# Fitting a minibinder to a helical face of shikimate kinase

A tryptophan, with its broad indole ring, marks one end of a helical surface on shikimate kinase from Natranaerobius trueperi. Beyond it, isoleucines lie among polar and charged side chains. This surface is the target for a 63-residue minibinder.

Target sequence: MIRLTLISLDKNIALIGFMGVGKSTIGCSLAKSLGIGFKDTDKQIEKETNMDIANIFKMKGEQWFRDIESIVLTNLISDGPYIIATGGGIVERSINRQILKNQTITVSLLATAETICQRVILDNNRPLLNTENKLQEIERLLNLRLKYYYESDILVWTDTLTRNQVKDKIIDELKYLK

Starting binder: MENLSFEEIREKLEKIEEIIEEGEEKGLSDEEKAELWWPEAIKLGIPGILEYEEEEAKAEAAQ

Predicted structure:
């Protein structure tokens, strides 16, 4: 009884982190293990707009995307509880950080800039002209966001862990939260 | 939930964000910032905020 209350099946759990850390894959697996629903803010935005994210940025601009991202976040939290995988830049907006902190259990999935760079390169069909410049760009962006990622309730470094190991670590950490 | 347009919700969120950013500039804690923006968010009718307030009230009543 106390353990069920401590797991907080009544609260949303938000997965935060840079692109390439596996938020959606781990989130879906975690949701199955906990017996609650899974949502992804980027997929929800695409569903509600009938546009993919790249076209939203191209045709509507970044500020428009950030506005709907915040609206989608609040709506998903209201409809919960869910495991919510968030977009990589959701922490850039102060209102999102406040909402996540006050209305969810936050889990940051972390990886080193080198790991992220390798994952991003493997996902592209085109080789980069200068891999060092891309790593530097990832390092800069990660450093700007890292302070916000470290504010989460649970931090998991994923570089050397399997999907199941990351999921199990999250579940173990959830047991020790008040 | 109210049937607010995207533009109406956007404007309301901008007002709340201004409050939060002012608190950050003053060095307020997350709790102190929430004391400022949360009542305004409820007054403005931002989706999801009413449910957060109800859940917190239930927790207090259970004590």
């Amino acid at each position: 009884m106390i353990r069920l209350t401590l797991i907080s099946l009544d609260k949303n759990i938000a997965l935060i982190g840079f692109m390439g850390v596996g938020k959606s894959t781990i989130g879906c697996s975690l949701a199955k293990s906990l017996g609650i629903g899974f949502k992804d803010t980027d997929k929800q935005i695409e569903k509600e707009t009938n546009m993919d994210i790249a076209n939203i940025f191209k045709m509507k601009g970044e500020q428009w995307f950030r506005d709907i991202e915040s609206i989608v976040l609040t709506n998903l939290i209201s409809d919960g509880p869910y495991i919510i995988a968030t977009g990589g830049g959701i922490v850039e907006r102060s209102i999102n950080r406040q909402i996540l902190k006050n209305q969810t259990i936050t889990v940051s999935l972390l990886a080193t800039a080198e790991t992220i760079c390798q994952r991003v390169i493997l996902d592209n069909n085109r080789p980069l002209l200068n891999t060092e410049n891309k790593l530097q760009e990832i390092e800069r962006l990660l450093n700007l966001r890292l302070k916000y990622y470290y504010e989460s309730d649970i931090l998991v470094w994923t570089d050397t862990l399997t999907r199941n190991q990351v999921k199990d670590k999250i579940i173990d950490e959830l047991k020790y939260l008040k | 939930m109210e049937n607010l347009s995207f533009e109406e919700i956007r404007e309301k969120l901008e007002k709340i964000e201004e409050i939060i950013e002012e608190g950050e500039e003053k060095g307020l804690s997350d709790e102190e910032k929430a004391e400022l923006w949360w009542p305004e968010a409820i007054k403005l009718g931002i989706p999801g905020i009413l449910e957060y307030e109800e859940e917190e009230a239930k927790a207090e009543a259970a004590q």

All structures and binding effects here are computed rather than measured, and the predictions may be mistaken. Each design is made from, and compared with, the best so far, called the parent sequence. Swaps are always in the binder.

## 1. Position 6

Changing phenylalanine 6 to glutamate, in the first helix, is expected to reduce affinity. An aromatic ring gives way to a negative charge, but neither the starting binder nor this design has a reliable placement on the target, so no contact explains the difference.

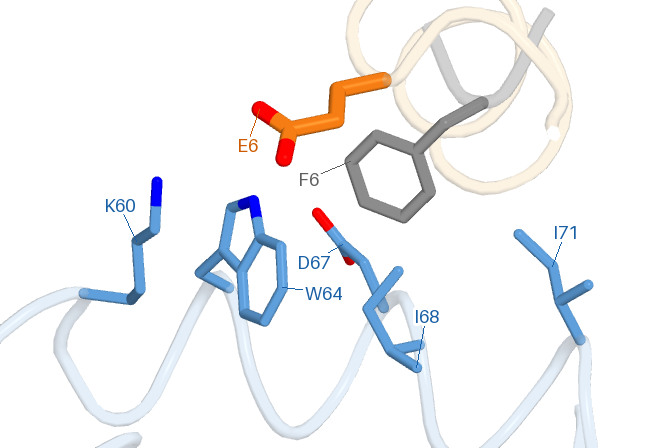
Phenylalanine 6 to glutamate near target Trp64, Asp67, Ile68 and Ile71, with the old side chain gray, the new one orange and target residues blue. Each close-up shows one of several predicted models, with close polar atoms joined by dashes; the text goes by what most predictions agree on, which may be fewer bonds.

## 2. Positions 16, 17 and 49

Isoleucine 16 to leucine, glutamate 17 to aspartate and isoleucine 49 to asparagine together score below the parent sequence. The first-helix swaps move a branch and shorten an acid, while the third makes a loop residue polar. The binding mode remains uncertain, and their effects cannot be separated.

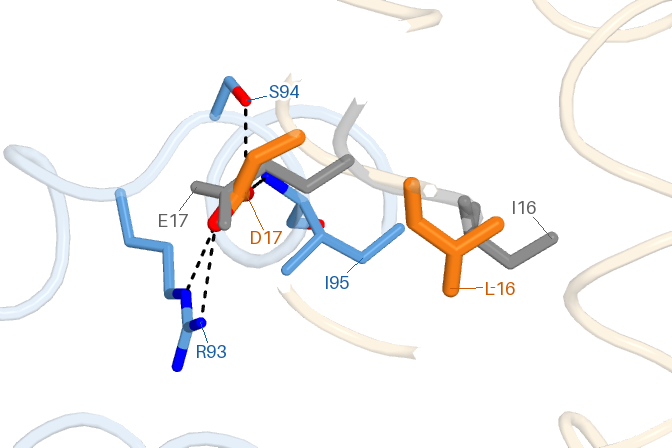
Isoleucine 16 to leucine and glutamate 17 to aspartate, with target Arg93, Ser94 and Ile95.

## 3. Positions 13, 30 and 34

This design combines leucine 13 to tyrosine, aspartate 30 to asparagine and alanine 34 to histidine, and is computed to be unfavorable. It adds a ring to each of the first two helices and removes a charge from the second, without yielding a dependable complex.

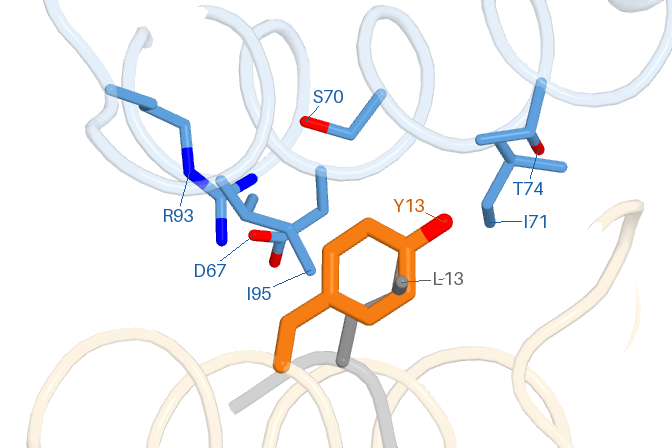
Leucine 13 to tyrosine, with target Asp67, Ser70, Ile71, Thr74, Arg93 and Ile95.

## 4. Position 17

On its own, glutamate 17 to alanine is predicted to be damaging. Alanine suits a helix but cannot form a salt bridge. With the binder's position unresolved, any lost pairing is conjecture.

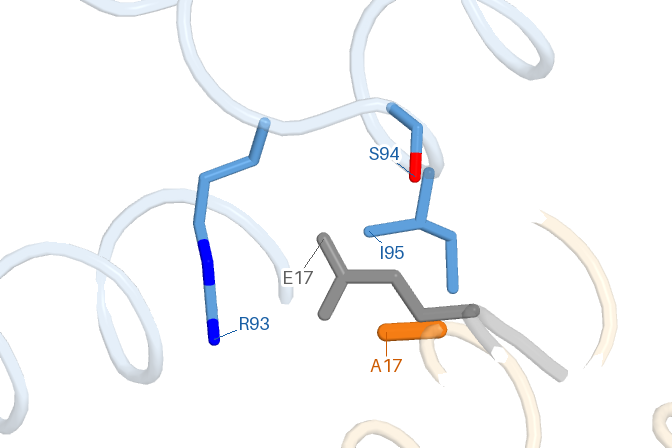
Glutamate 17 to alanine beside target Arg93, Ser94 and Ile95.

## 5. Positions 17, 20 and 30

Glutamate 17 to valine, isoleucine 20 to leucine and aspartate 30 to valine are jointly expected to reduce affinity. Two acids become hydrophobic and β-branched, a shape that helices generally accommodate poorly. Again there is no trustworthy interface to inspect.

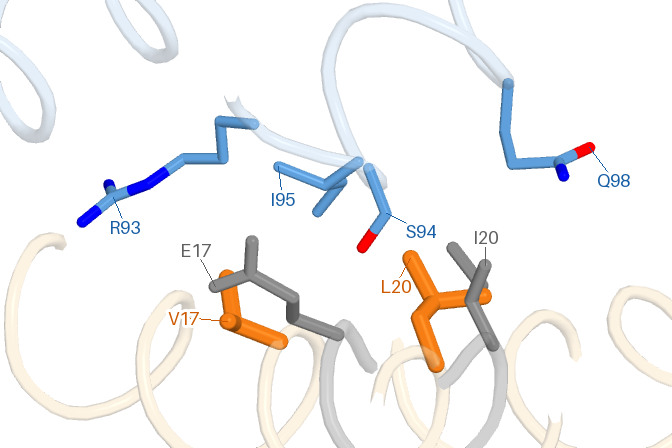
Glutamate 17 to valine and isoleucine 20 to leucine, with target Arg93, Ser94, Ile95 and Gln98.

## 6. Position 20

The design carrying isoleucine 20 to alanine scores below the parent sequence. Trimming the side chain to a methyl removes hydrophobic surface from the first helix, though the uncertain docking leaves the cause open.

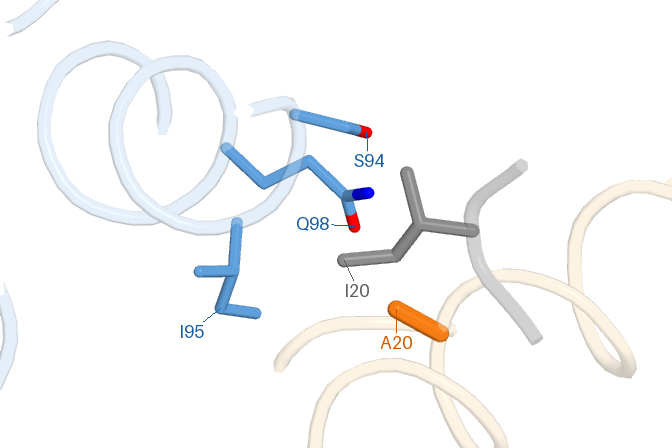
Isoleucine 20 to alanine near target Ser94, Ile95 and Gln98.

## 7. Position 51

In the third helix, glutamate 51 to leucine is computed to be unfavorable. Trading a charge for a hydrocarbon does not settle the binder on the target, and the starting sequence remains the parent.

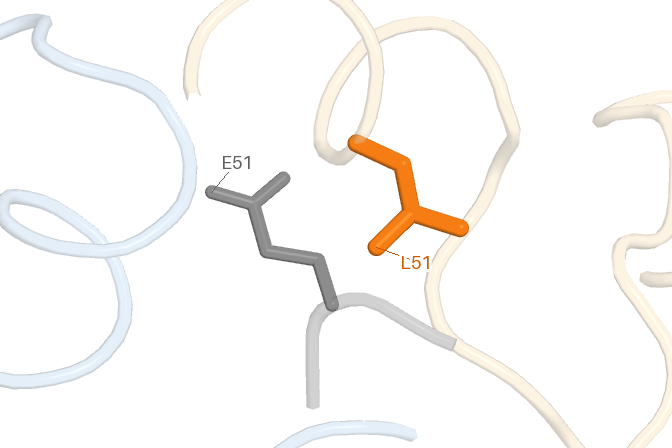
Glutamate 51 to leucine, with the old binder laid onto the new pose and no target residue near enough to draw.

## 8. Position 34

Alanine 34 to aspartate is predicted to be damaging. Aspartate is a poorer helix former and adds charge to an already acidic binder. Either could matter, but no reliable contacts are available to decide.

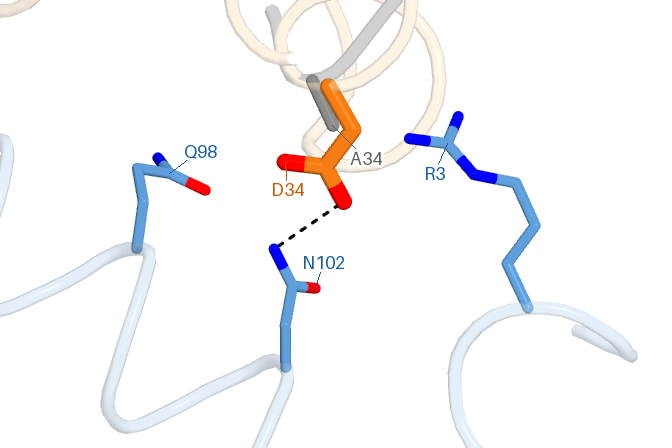
Alanine 34 to aspartate, with target Arg3, Gln98 and Asn102.

## 9. Position 33

Lysine 33 to leucine, in the second helix, is expected to enhance affinity. The binder now takes up a defined position, with Leu33 resting against target Gln98.

Glutamine has a polar tip, but its methylene groups offer a surface for a hydrophobic neighbor. Leucine can plausibly cover that surface without bringing a charge near the target's Arg97 and Lys101. It may also steady the binder's own helices. This design becomes the parent sequence.

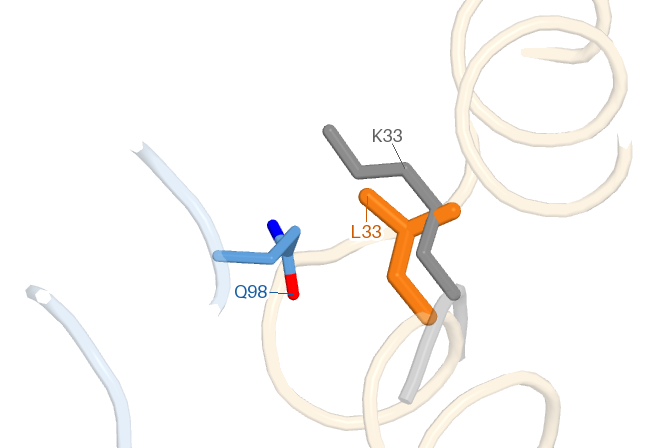
Lysine 33 to leucine beside target Gln98.

## 10. Positions 9, 17 and 34

Isoleucine 9 to glutamine, glutamate 17 to aspartate and alanine 34 to arginine together score far above the parent sequence.

In the first helix, Gln9 keeps the isoleucine's packing against target Ile71 and adds a hydrogen bond to Asn75. Asp17 preserves the salt bridge to target Arg93, but gives up packing on that residue and a hydrogen bond to Ser94. It instead lies against Ile95 and bonds to its backbone. In the second helix, Ala34 only grazes target Gln98 and Asn102, whereas the longer Arg34 both packs and hydrogen-bonds with Asn102.

Elsewhere, binder Leu13 gains contact with target Ser70, and binder Glu24 bonds to Ser94. Binder Pro47 exchanges a backbone hydrogen bond to target Thr74 for packing. The binder's Arg10 loses its salt bridge to target Asp67, and its Leu50 leaves Ile77.

Each new side chain combines packing with a hydrogen bond, which may suit this mixed surface. None can take sole credit, and Asp17 also appears in the lower-scoring design 2. All three join Leu33 in the parent sequence.

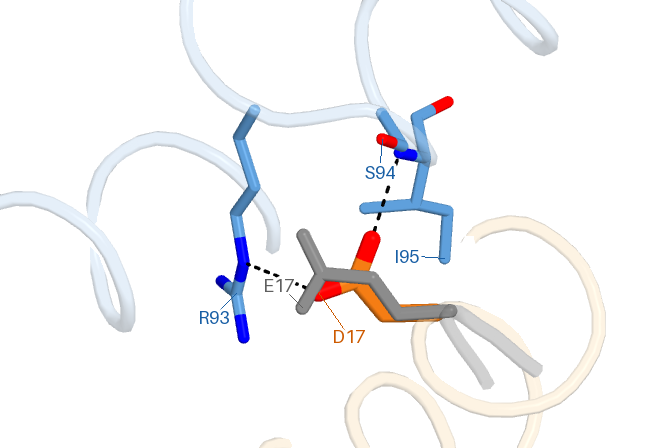
Glutamate 17 to aspartate, with target Arg93, Ser94 and Ile95.

## 11. Positions 30, 44 and 50

Aspartate 30 to asparagine, leucine 44 to tryptophan and leucine 50 to lysine are predicted to be severely damaging as a set. Asn30 retains the hydrogen bond to target Gln98 and the packing on Lys101, but a neutral amide cannot keep the salt bridge to that lysine.

Positions 44 and 50 make no lasting target contact before or after, so they might act through the binder's fold. Binder Arg10 regains its bridge to target Asp67 and reaches Trp64, while binder Gln9, Leu13 and Gly48 lose their links to target Asn75, Ile95 and Gln103, respectively.

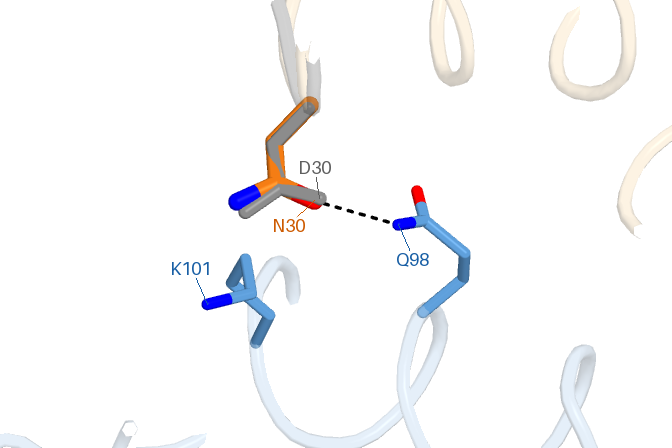
Aspartate 30 to asparagine beside target Gln98 and Lys101.

## 12. Positions 14, 20 and 30

With glutamate 14 to arginine, isoleucine 20 to valine and aspartate 30 to asparagine, the design scores below the parent sequence. Glu14 only brushes target Arg93. Arg14 packs on target Gln63 and pairs with Asp67, but puts a positive charge close to Arg93.

The smaller Val20 still meets target Ser94 and Gln98 but no longer reaches Ile95, which also loses binder Leu13. Asn30 again forfeits the bridge to target Lys101. Repulsion, thinner packing and the missing ion pair could each contribute.

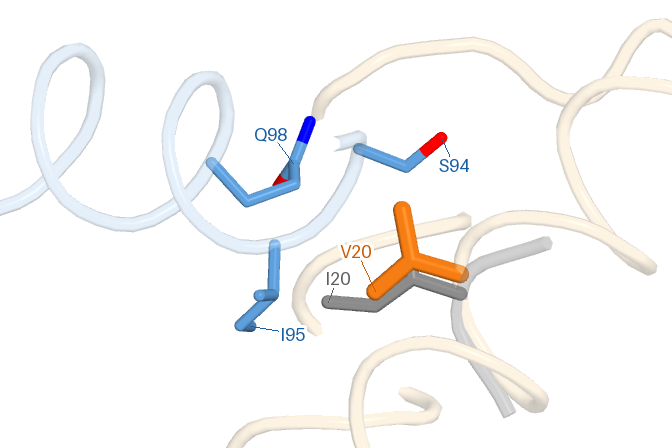
Isoleucine 20 to valine, with target Ser94, Ile95 and Gln98.

## 13. Positions 15, 30 and 49

Lysine 15 to isoleucine, aspartate 30 to asparagine and isoleucine 49 to asparagine are expected to reduce affinity sharply. Position 15 stays clear of the target in both forms, and Asn30 once more lacks the bridge to target Lys101.

In the loop, Ile49 makes only glancing contact with target Gln103, whereas Asn49 forms a backbone hydrogen bond to it. Binder Arg10 also recovers target Asp67. These modest contact changes do not account for so large a predicted loss.

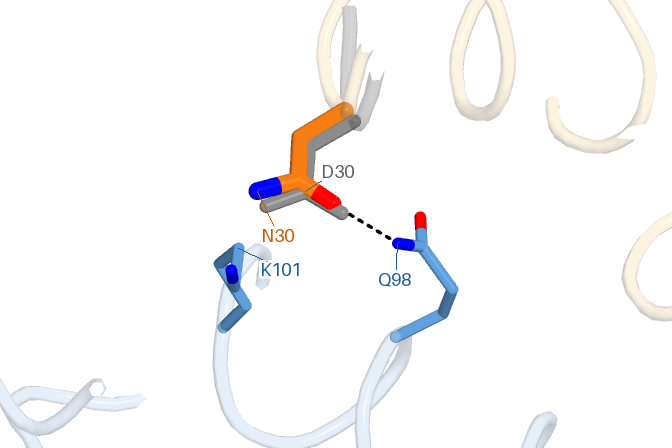
Aspartate 30 to asparagine, shown with target Gln98 and Lys101.

## 14. Positions 6, 14 and 24

Three first-helix swaps, phenylalanine 6 to tyrosine, glutamate 14 to arginine and glutamate 24 to methionine, are computed to be unfavorable together. Phe6 nestles among target Trp64, Asp67, Ile68 and Ile71. Tyr6 gains a hydrogen bond to target Glu48 and keeps the isoleucines, but loses Trp64 and Asp67.

Arg14 again pairs with target Asp67. Met24 merely skims target Ser94 and Arg97, where the glutamate makes a hydrogen bond and a salt bridge. Although binder Glu21 picks up Ser94, the new polar contacts apparently fail to repay the losses.

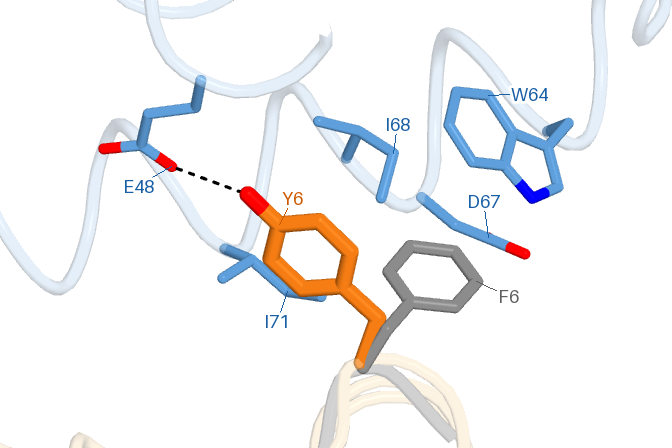
Phenylalanine 6 to tyrosine among target Glu48, Trp64, Asp67, Ile68 and Ile71.

## 15. Position 49

Taken alone, isoleucine 49 to asparagine scores far below the parent sequence. Asn49 now packs against target Ser78 and forms a backbone hydrogen bond with it. Binder Arg10 regains target Asp67, but binder Gly48 loses its backbone bond to Gln103, and binder Gln9 its bond to Asn75.

Since Ile49 hardly meets the target, its likely role is to support the loop or the binder's core. That inference also fits designs 2 and 13, and this swap could explain much of the drop in the latter.

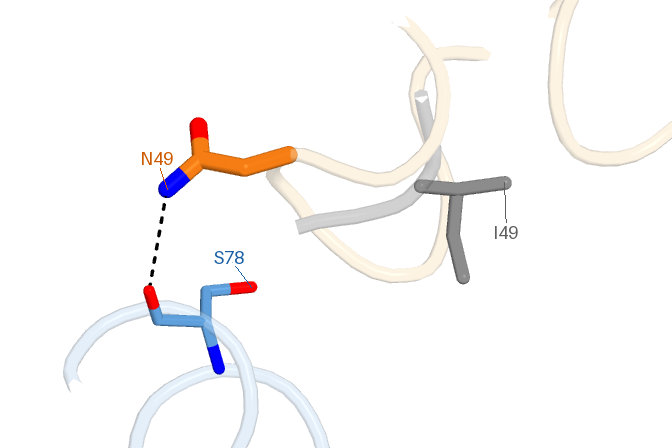
Isoleucine 49 to asparagine near target Ser78, with the old binder laid onto the new pose.

## 16. Positions 16, 24 and 34

The combination of isoleucine 16 to valine, glutamate 24 to aspartate and arginine 34 to methionine is predicted to be highly damaging. The binder no longer has a credible placement.

In the parent sequence, Ile16 packs on target Ile95, Glu24 engages Ser94 and Arg97, and Arg34 bonds to Asn102. Valine and aspartate may be too short for those roles, and methionine lacks arginine's hydrogen-bond donors. Their separate effects are unknown.

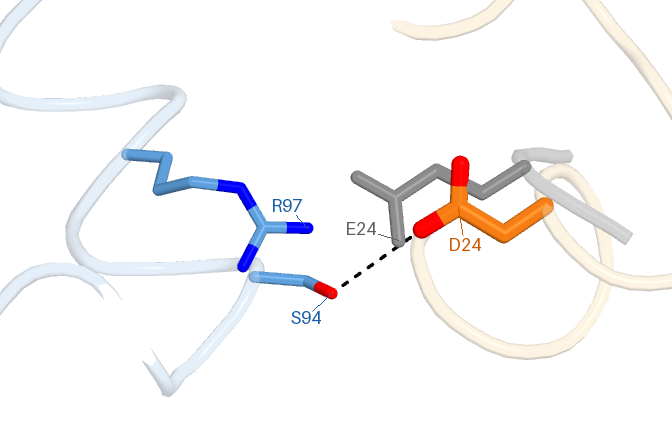
Glutamate 24 to aspartate beside target Ser94 and Arg97.

## What the target wants from a binder

Design 10 is the best overall, scoring far above the start with a confidently modelled interface. It carries Gln9, Asp17, Leu33 and Arg34.

Final binder: MENLSFEEQREKLEKIDEIIEEGEEKGLSDEELRELWWPEAIKLGIPGILEYEEEEAKAEAAQ

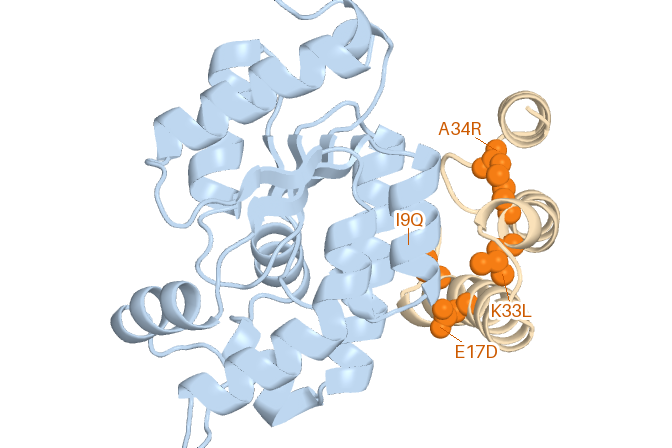
The final complex, with the target pale blue, the binder pale orange and side chains that differ from the start as orange spheres.

The predictions favor hydrophobic side chains along the binder's first helix: Phe6 against the patch beside target Trp64, and Leu13, Ile16 and Ile20 around target Ile95. On the second helix, Leu33 and Trp37 cover target Gln98, while Trp38 meets Asn102 and Gln103. Only leucine 33 is shown to help on its own.

Around this packing, the models favor binder acids at 17, 24 and 30, facing target Arg93, Arg97 and Lys101. Gln9 and Arg34 supply hydrogen bonds to target Asn75 and Asn102, and the loop's Pro47 and Gly48 meet target Thr74 and Gln103.

The clearest swap to avoid is isoleucine 49 to asparagine. With less certainty, because the evidence comes from combined swaps or uncertain complexes, the predictions also disfavor neutralizing those acids, shortening residues 16, 20 or 24, and replacing Phe6. An added salt bridge is no guarantee of improvement: binder Arg10 regains target Asp67 in designs 11 to 15, and each scores below the parent sequence.